# Mutating a minibinder against CheW

The target is the bacterial chemotaxis protein CheW.

Target sequence: MSGAEIAVASTQYLTFRLGEETFALDVAEVREILDFTTVTKVPRTPSFMRGVINLRGSVVPVMDLRLKFGMSATEQTVNSCVIVVELTIEDDQVVVGVLADAVQEVIDLEPEQVEPAPRIGTRLNMEFIVGMGKHNGGFMMILDLDKIFQSSDLATDEAA

Starting binder: SKYPPPKSFKDLVDLTKRIYRDEYGDKLPPEPKAPKPNPDLKGPRTRLSAEQIADYVKAFKNR

Computed backbone of the complex, before any changes:
Amino acid sequence: MSGAEIAVASTQYLTFRLGEETFALDVAEVREILDFTTVTKVPRTPSFMRGVINLRGSVVPVMDLRLKFGMSATEQTVNSCVIVVELTIEDDQVVVGVLADAVQEVIDLEPEQVEPAPRIGTRLNMEFIVGMGKHNGGFMMILDLDKIFQSSDLATDEAA
Amino acid sequence: SKYPPPKSFKDLVDLTKRIYRDEYGDKLPPEPKAPKPNPDLKGPRTRLSAEQIADYVKAFKNR
């Protein structure tokens, strides 16, 4: 019986809400957080690619994680925001925004607070989940952005 | 076709930028508002610490 860890790279996470669910991602990947405003729709892209924004003169695509996970589209509210993430994938820098219904906090998780994710519905791909974080009596799904951006699974773009 | 299907999300990101440029040229899209900057974070940014992210989240929630 080993104590194998599924999510080990970082102890600090940014938590955010998609619908009623709490998600988390590694703060090391977060570049900045912006208000969700009107994005410019780009034709010939999947529905979960909501459009683009201007980040200090650069065109940055914005992905709707709710749509990617089979939920209804993210609504623009006073709480909704764009989380700008930056990843290095195979020596390329990838900068993209992801929509959130609300950003909550930055927390520290010890490895013991992260458990393997259970299988959950066909619309939320377990491949993209590092594990379940346990914090203050609640759970959150920790996203694996590297797997999301390397994934070839582009067929799950239906609106909820 | 002019835009071959992307093979990954990374390809989709790149394709989205290419389509945008073809449709809109050098016109920049709208720039979202950001929380009030922490004065200690002035200058070019490439990465933020967890402490800086926490400051941004706090400022965003208090706007």
């Amino acid at each position: 019986m080993s104590g194998a860890e599924i999510a080990v790279a970082s102890t600090q996470y940014l938590t955010f809400r998609l619908g009623e669910e709490t998600f988390a991602l590694d703060v090391a990947e977060v570049r900045e957080i912006l208000d969700f405003t009107t994005v410019t729709k780009v034709p010939r892209t999947p529905s979960f690619m909501r459009g683009v924004i201007n980040l200090r003169g650069s065109v940055v695509p914005v992905m709707d994680l709710r749509l990617k996970f089979g939920m209804s589209a993210t609504e623009q509210t006073v709480n909704s925001c764009v989380i700008v993430v930056e990843l290095t994938i195979e020596d390329d820098q990838v900068v993209v925004g992801v929509l959130a219904d609300a950003v909550q906090e930055v927390i520290d998780l010890e490895p013991e607070q992260v458990e393997p994710a259970p299988r959950i519905g066909t619309r939320l791909n377990m491949e993209f989940i590092v594990g379940m974080g346990k914090h203050n009596g609640g759970f959150m799904m920790i996203l694996d952005l590297d797997k999301i951006f390397q994934s070839s699974d582009l067929a799950t773009d239906e609106a909820a | 076709s002019k835009y071959p299907p992307p093979k990954s999300f990374k390809d989709l990101v790149d394709l989205t930028k290419r389509i945008y440029r073809d449709e809109y040229g050098d016109k920049l899209p709208p720039e979202p508002k950001a929380p009030k900057p922490n004065p200690d974070l002035k200058g070019p940014r490439t990465r933020l610490s967890a402490e800086q992210i926490a400051d941004y989240v706090k400022a965003f929630k208090n706007r």

All structures and outcomes here are computed predictions rather than experimental measurements.

## L28N+K33R+F60A

Problem: Give me a call on L28N+K33R+F60A: keep, cut, or indifferent?

Solution: Cut; predicted binding worsens. In the binder's loop, Asn28 loses leucine's packing against target Asn54 and Gly57, and Arg33 loses a backbone hydrogen bond to target Asp35. In helix 2, Ala60 gives up the ring that lay against target Asp35 and Cys81. Any of these losses could matter. The starting binder remains the current lead.

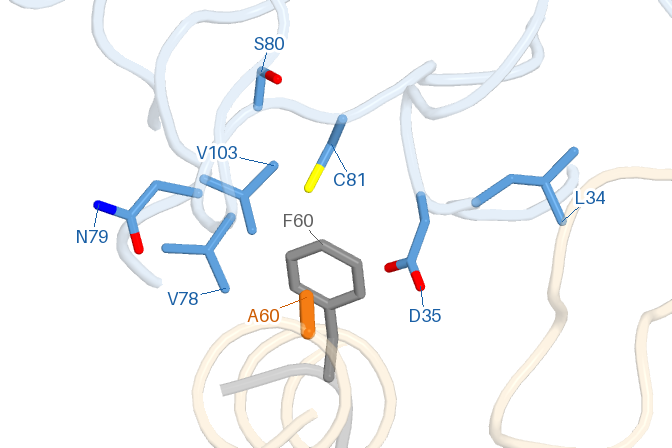
F60A near target Asp35, Cys81 and Val103, with the old side chain gray, the new one orange and target residues blue. Each close-up shows one of several predicted models, with close polar atoms joined by dashes; the discussion ignores those that don't recur across predictions.

## K7R

Problem: Weaker or stronger: the binder with K7R?

Solution: Neither, by prediction, so Lys7 stays. Both positive side chains only graze target Ser151 and Ser152 from this loop position, which probably leaves little to gain.

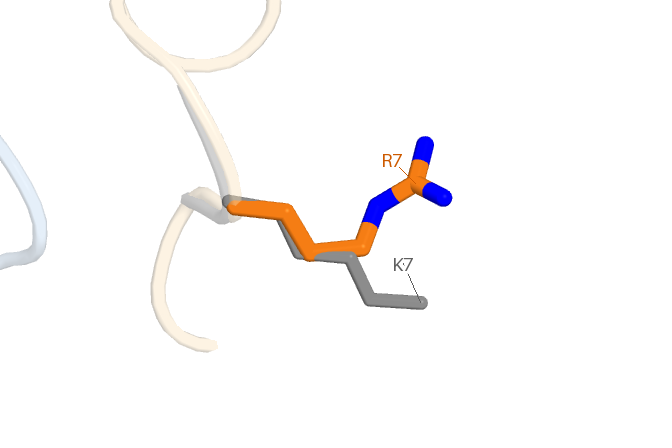
K7R, with no target residue near enough to draw.

## I19T+P32A+I53L

Problem: Describe the change in predicted affinity resulting from I19T+P32A+I53L.

Solution: It holds about steady, and the variant is set aside. Binder Thr19, in helix 1, loses target Arg44, while loop residue Ala32 trades packing against target Leu34 for a backbone bond to Asn54. In helix 2, Leu53 adds nonpolar contact with target Leu14 and Ile33. Gains may offset losses, or each may matter little.

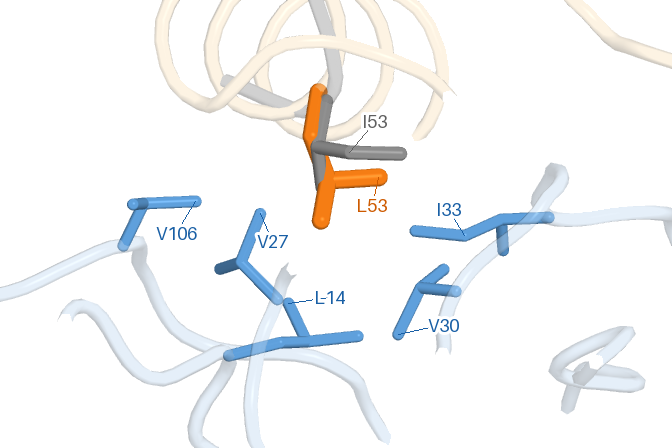
I53L among target Leu14, Val27, Val30, Ile33 and Val106.

## Y3S+F9R+P32M

Problem: Keep, cut, or indifferent: Y3S+F9R+P32M?

Solution: Cut; predicted binding worsens sharply, and no reliable complex emerges. In the current lead, Phe9 of helix 1 nestles among target Phe48, Ile148, Phe149 and Leu154, a greasy site likely to resist charged arginine. But binder Tyr3, against target Arg44, and Pro32, against target Leu34 and Ile53, change too, so the blame cannot be assigned.

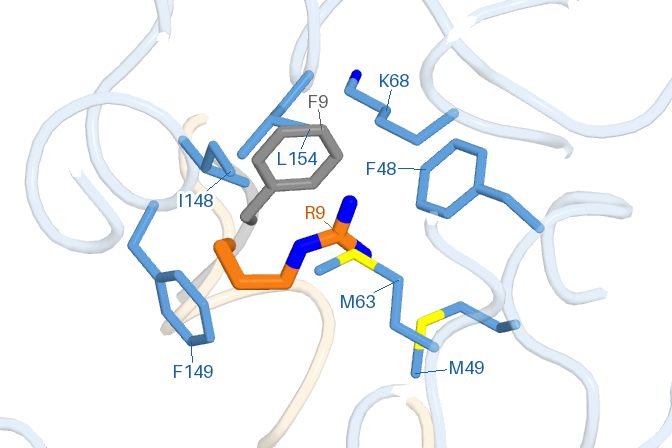
F9R with target Phe48, Ile148, Phe149 and Leu154.

## P32E

Problem: Is the binder with P32E weaker or stronger?

Solution: Neither, as modelled, and Pro32 stays. Glutamate preserves the packing against target Leu34 and Ile53, presumably through its carbon stem, and adds a backbone bond to Asn54. Meanwhile binder Pro29 leaves target Val52, Ile53 and Val59, perhaps cancelling any gain.

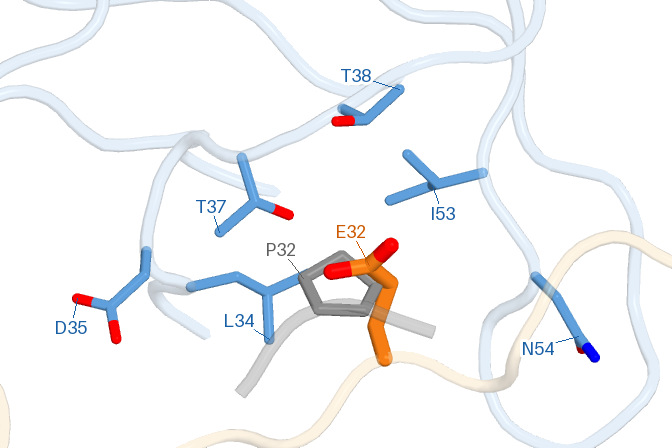
P32E beside target Leu34, Ile53 and Asn54.

## L28N+P29K+E31R

Problem: What happens to predicted affinity with L28N+P29K+E31R?

Solution: It falls steeply; the variant cannot be placed reliably and is dropped. The original loop residues all lie against target Asn54, with Pro29 also covering target Val52, Ile53 and Val59, and Glu31 bonding to the backbone of target Arg56. Losing nonpolar cover while adding positive charge near that arginine plausibly unseats the loop.

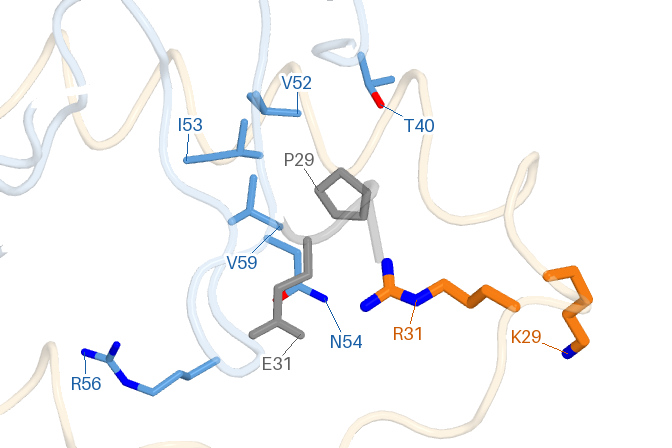
P29K+E31R laid onto the earlier design's pose, with target Val52, Ile53, Asn54, Arg56 and Val59.

## L28S+P29T+E31N

Problem: Give me a call on L28S+P29T+E31N: keep, cut, or indifferent?

Solution: Cut; computed binding worsens. None of these small polar residues holds a lasting contact, and binder Pro30 and Lys33 lose their backbone bonds to target Asn54 and Asp35. Even without added positive charge, this stretch appears to peel away.

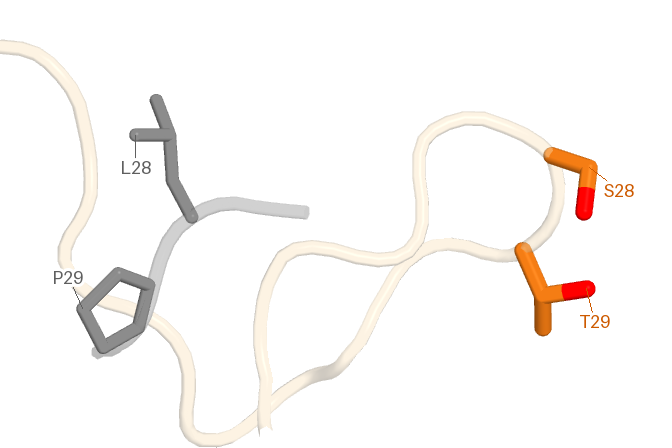
L28S+P29T, with the old binder laid onto the new pose and no target residue near enough to draw.

## I19M

Problem: Weaker or stronger: the binder with I19M?

Solution: Neither, by prediction, so Ile19 stays. Isoleucine rests against the target's Val42, Pro43 and Arg44 loop, which flexible methionine only brushes. Snug packing here seems dispensable.

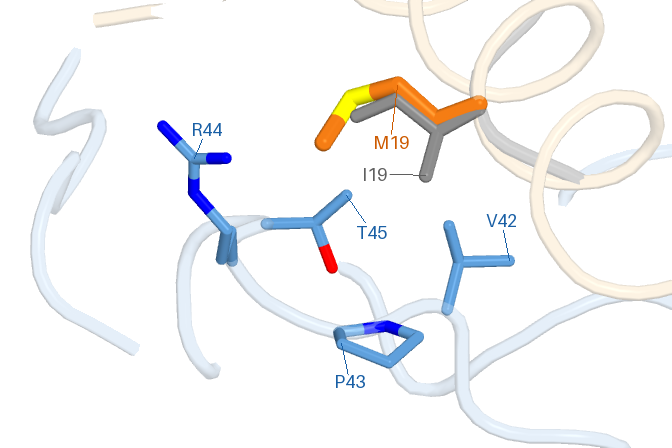
I19M beside target Val42, Pro43, Arg44 and Thr45.

## I19L

Problem: Describe the change in predicted affinity resulting from I19L.

Solution: It holds about steady, leaving the current lead in place. Leucine, branched farther from the backbone, retains target Arg44 but loses Val42 and Pro43. Together with the methionine and threonine variants, this suggests a tolerant position.

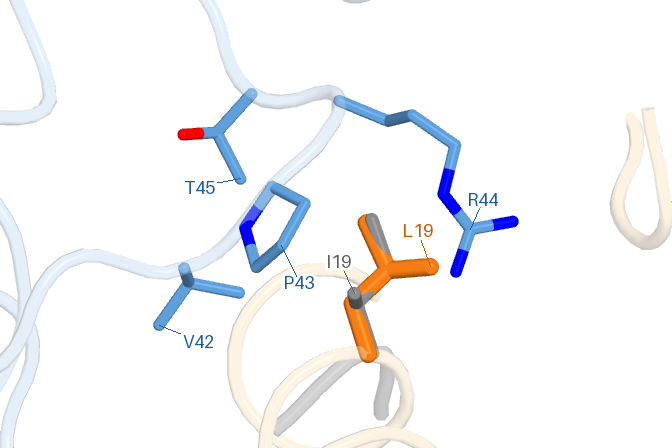
I19L beside target Val42, Pro43, Arg44 and Thr45.

## A34P

Problem: Keep, cut, or indifferent: A34P?

Solution: Keep; predicted binding improves, making this the current lead. The binder's loop alanine only skims target Ile33 and Leu34, whereas proline settles against Leu34. Its ring also restricts the backbone, which may lower the cost of ordering the loop. The gain comes despite binder Pro29 losing its hydrogen bond to target Asn54.

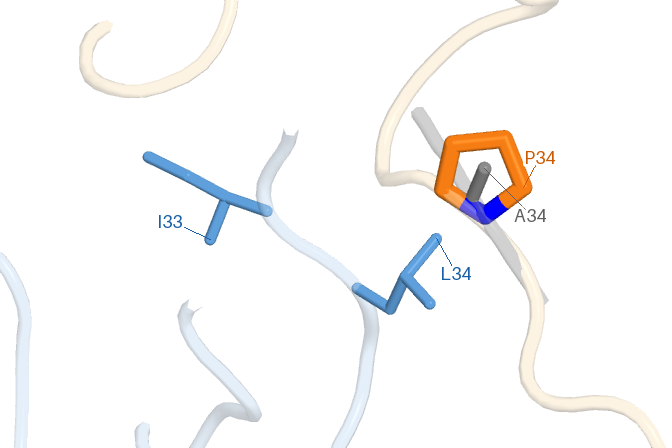
A34P beside target Ile33 and Leu34.

## V13G

Problem: Is the binder with V13G weaker or stronger?

Solution: Weaker, as modelled, so Val13 stays. Valine presses against target Pro61 from helix 1, while glycine hardly reaches Pro61 or Met49. Removing the side chain probably leaves a gap and may loosen the helix.

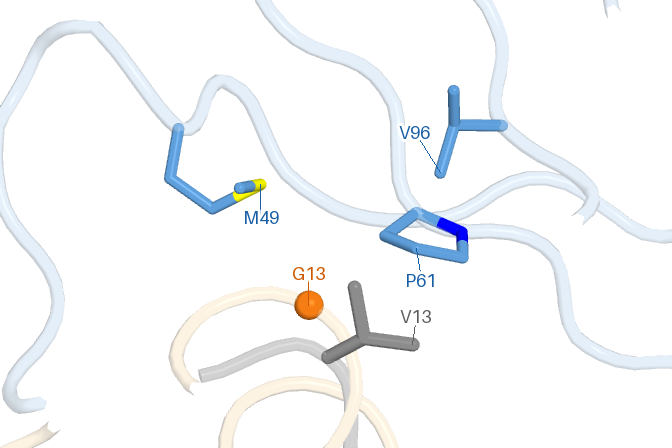
V13G near target Met49, Pro61 and Val96.

## Y20A+P30Y+A50W

Problem: How does predicted affinity respond to Y20A+P30Y+A50W?

Solution: It falls, and the variant is dropped. Tyr20 in helix 1 spans target Thr40, Val42, Val52 and Val59; alanine retains only Val52. Loop residue Tyr30 gains packing but loses the backbone bond to target Asn54, and Trp50 in helix 2 leans on target Gln12. Uncovering the valines is a plausible cause, though not an isolated one.

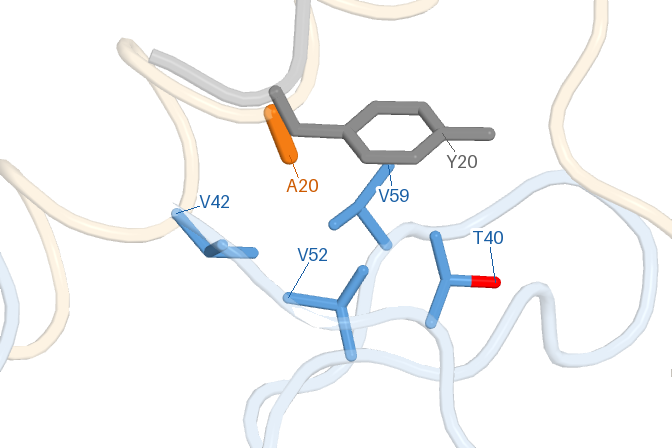
Y20A with target Thr40, Val42, Val52 and Val59.

## K10E

Problem: Give me a call on K10E: keep, cut, or indifferent?

Solution: Indifferent; predicted binding is about flat, and Lys10 stays. This helix 1 mutation replaces a salt bridge to target Asp92 with neighboring negative charges. You might expect a penalty, but the bridge apparently contributes little, or new contacts elsewhere compensate.

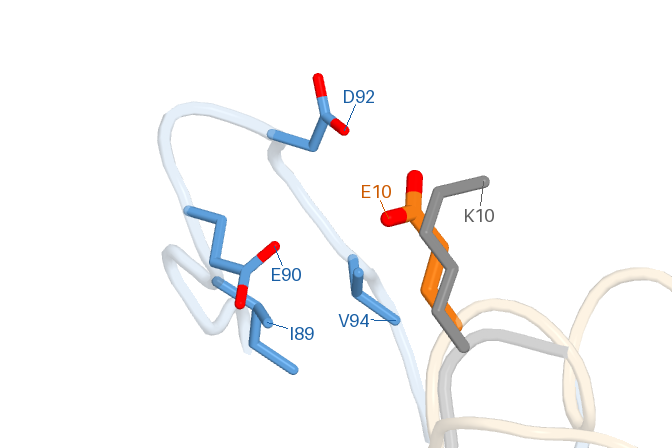
K10E near target Ile89, Glu90, Asp92 and Val94.

## K36I+A54E+K58A

Problem: Weaker or stronger: the binder with K36I+A54E+K58A?

Solution: Much stronger, by prediction, and these mutations join A34P in the current lead. Binder positions 36, in the loop, and 58, in helix 2, have no persistent target contact before or after, and Glu54 meets target Val106 as alanine did. These contacts do not explain the gain.

Elsewhere, the backbones of binder Pro29 and Gly43 gain hydrogen bonds to target Asn54 and Arg56. A better seated loop or the lower net charge may help, but no single mutation can take the credit.

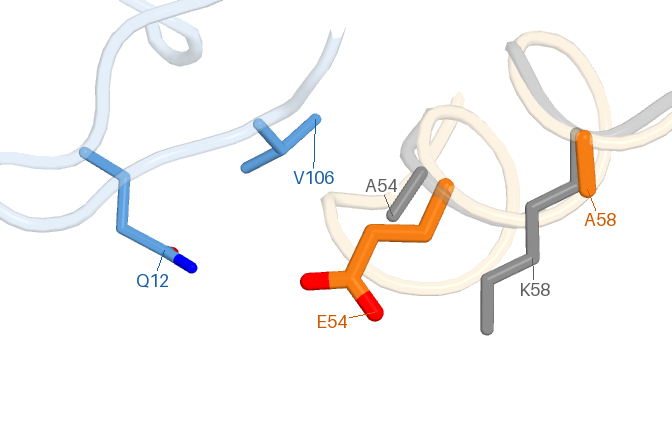
A54E+K58A with target Gln12 and Val106.

## Y20F+P32E+Y56N

Problem: Describe the change in predicted affinity resulting from Y20F+P32E+Y56N.

Solution: It falls sharply, so the current lead stands. Binder Phe20 preserves tyrosine's packing, but the smaller Asn56 in helix 2 scarcely reaches target Ile33, where Tyr56 rested. Binder Glu32 again bonds to target Asn54 while Pro29 leaves its nonpolar patch. P32E alone was neutral in the starting binder, so the lost ring, the lost hydroxyl at position 20 or the combination may be responsible.

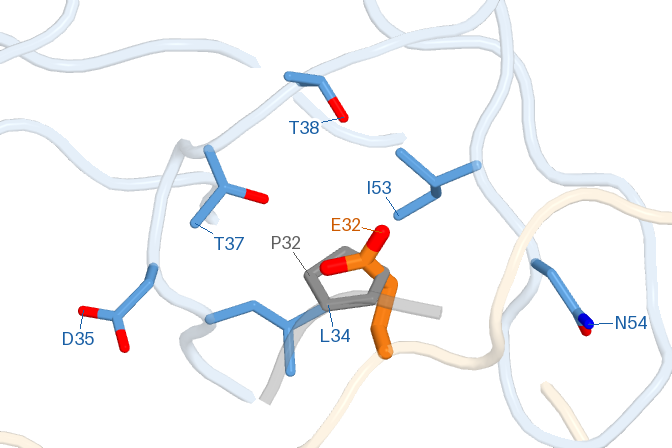
P32E with target Leu34, Ile53 and Asn54.

## L48V

Problem: Keep, cut, or indifferent: L48V?

Solution: Cut; modelled binding worsens. This binder loop residue keeps its backbone bond to target Arg31 and its contact with Glu32, but no longer packs against Arg31. Binder Pro29 and Thr46 also lose hydrogen bonds to target Asn54 and Arg56. Leucine's longer reach may help seat the loop.

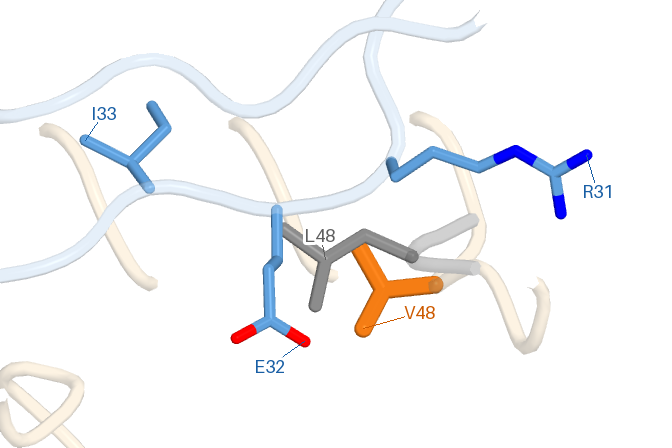
L48V beside target Arg31, Glu32 and Ile33.

## P6L+F9W+R47Y

Problem: Is the binder with P6L+F9W+R47Y weaker or stronger?

Solution: Weaker, by prediction, and it is dropped. Binder Leu6 still meets target Leu154, and Trp9 adds target Leu65 and Lys68 to phenylalanine's contacts. In the loop, Tyr47 packs against target Val30 and Glu86 but forfeits arginine's salt bridge to Glu86 and hydrogen bond to the Ala28 backbone. Those polar losses may outweigh the added packing, or tryptophan may crowd its pocket.

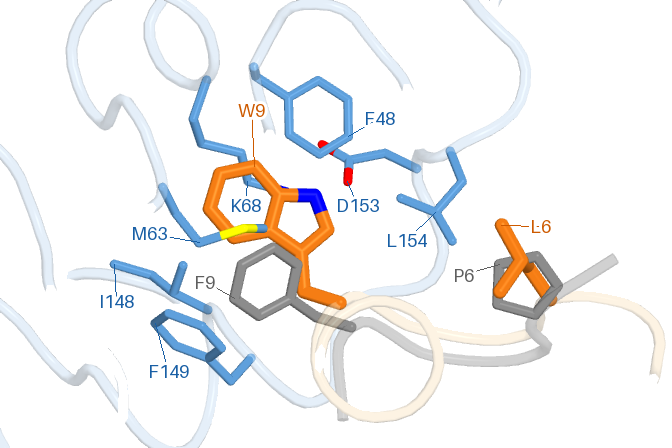
P6L+F9W with target Phe48, Met63, Lys68, Phe149 and Leu154.

## What CheW wants from a binder

The best design carries A34P+K36I+A54E+K58A. It is predicted to bind far better than the start, with a confidently modelled interface.

Final binder: SKYPPPKSFKDLVDLTKRIYRDEYGDKLPPEPKPPIPNPDLKGPRTRLSAEQIEDYVAAFKNR

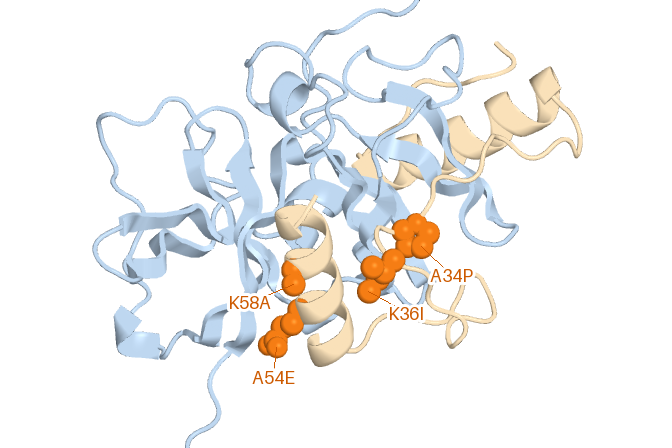
The final complex, with the target pale blue, the binder pale orange and side chains that differ from the start as orange spheres.

On binder helix 1, the predictions favor a nonpolar face: phenylalanine at 9 for the pocket around target Phe48 and Phe149, valine at 13 against target Pro61, and an aromatic ring at 20 over target Val42, Val52 and Val59. Of these, only position 13 is tested alone. Binder positions 7, 10 and 19 tolerate the mutations tried.

In the binder's long loop, they favor Leu28, Pro29 and Glu31 around target Asn54, proline at 34 against target Leu34, and leucine's reach at 48 beside target Arg31. Combined mutations also suggest retaining Arg47 for target Glu86, and the aromatic Tyr56 and Phe60 of helix 2 near target Ile33. Binder Ile36, Glu54 and Ala58 are favored as a set, for reasons that remain uncertain.

The predictions argue against putting charge into the Phe9 pocket, shrinking the nonpolar anchors, or making binder positions 28 and 29 polar. They also caution against judging by contacts alone, since a salt bridge can be expendable and a large gain can arrive without any new contact at the mutated sites.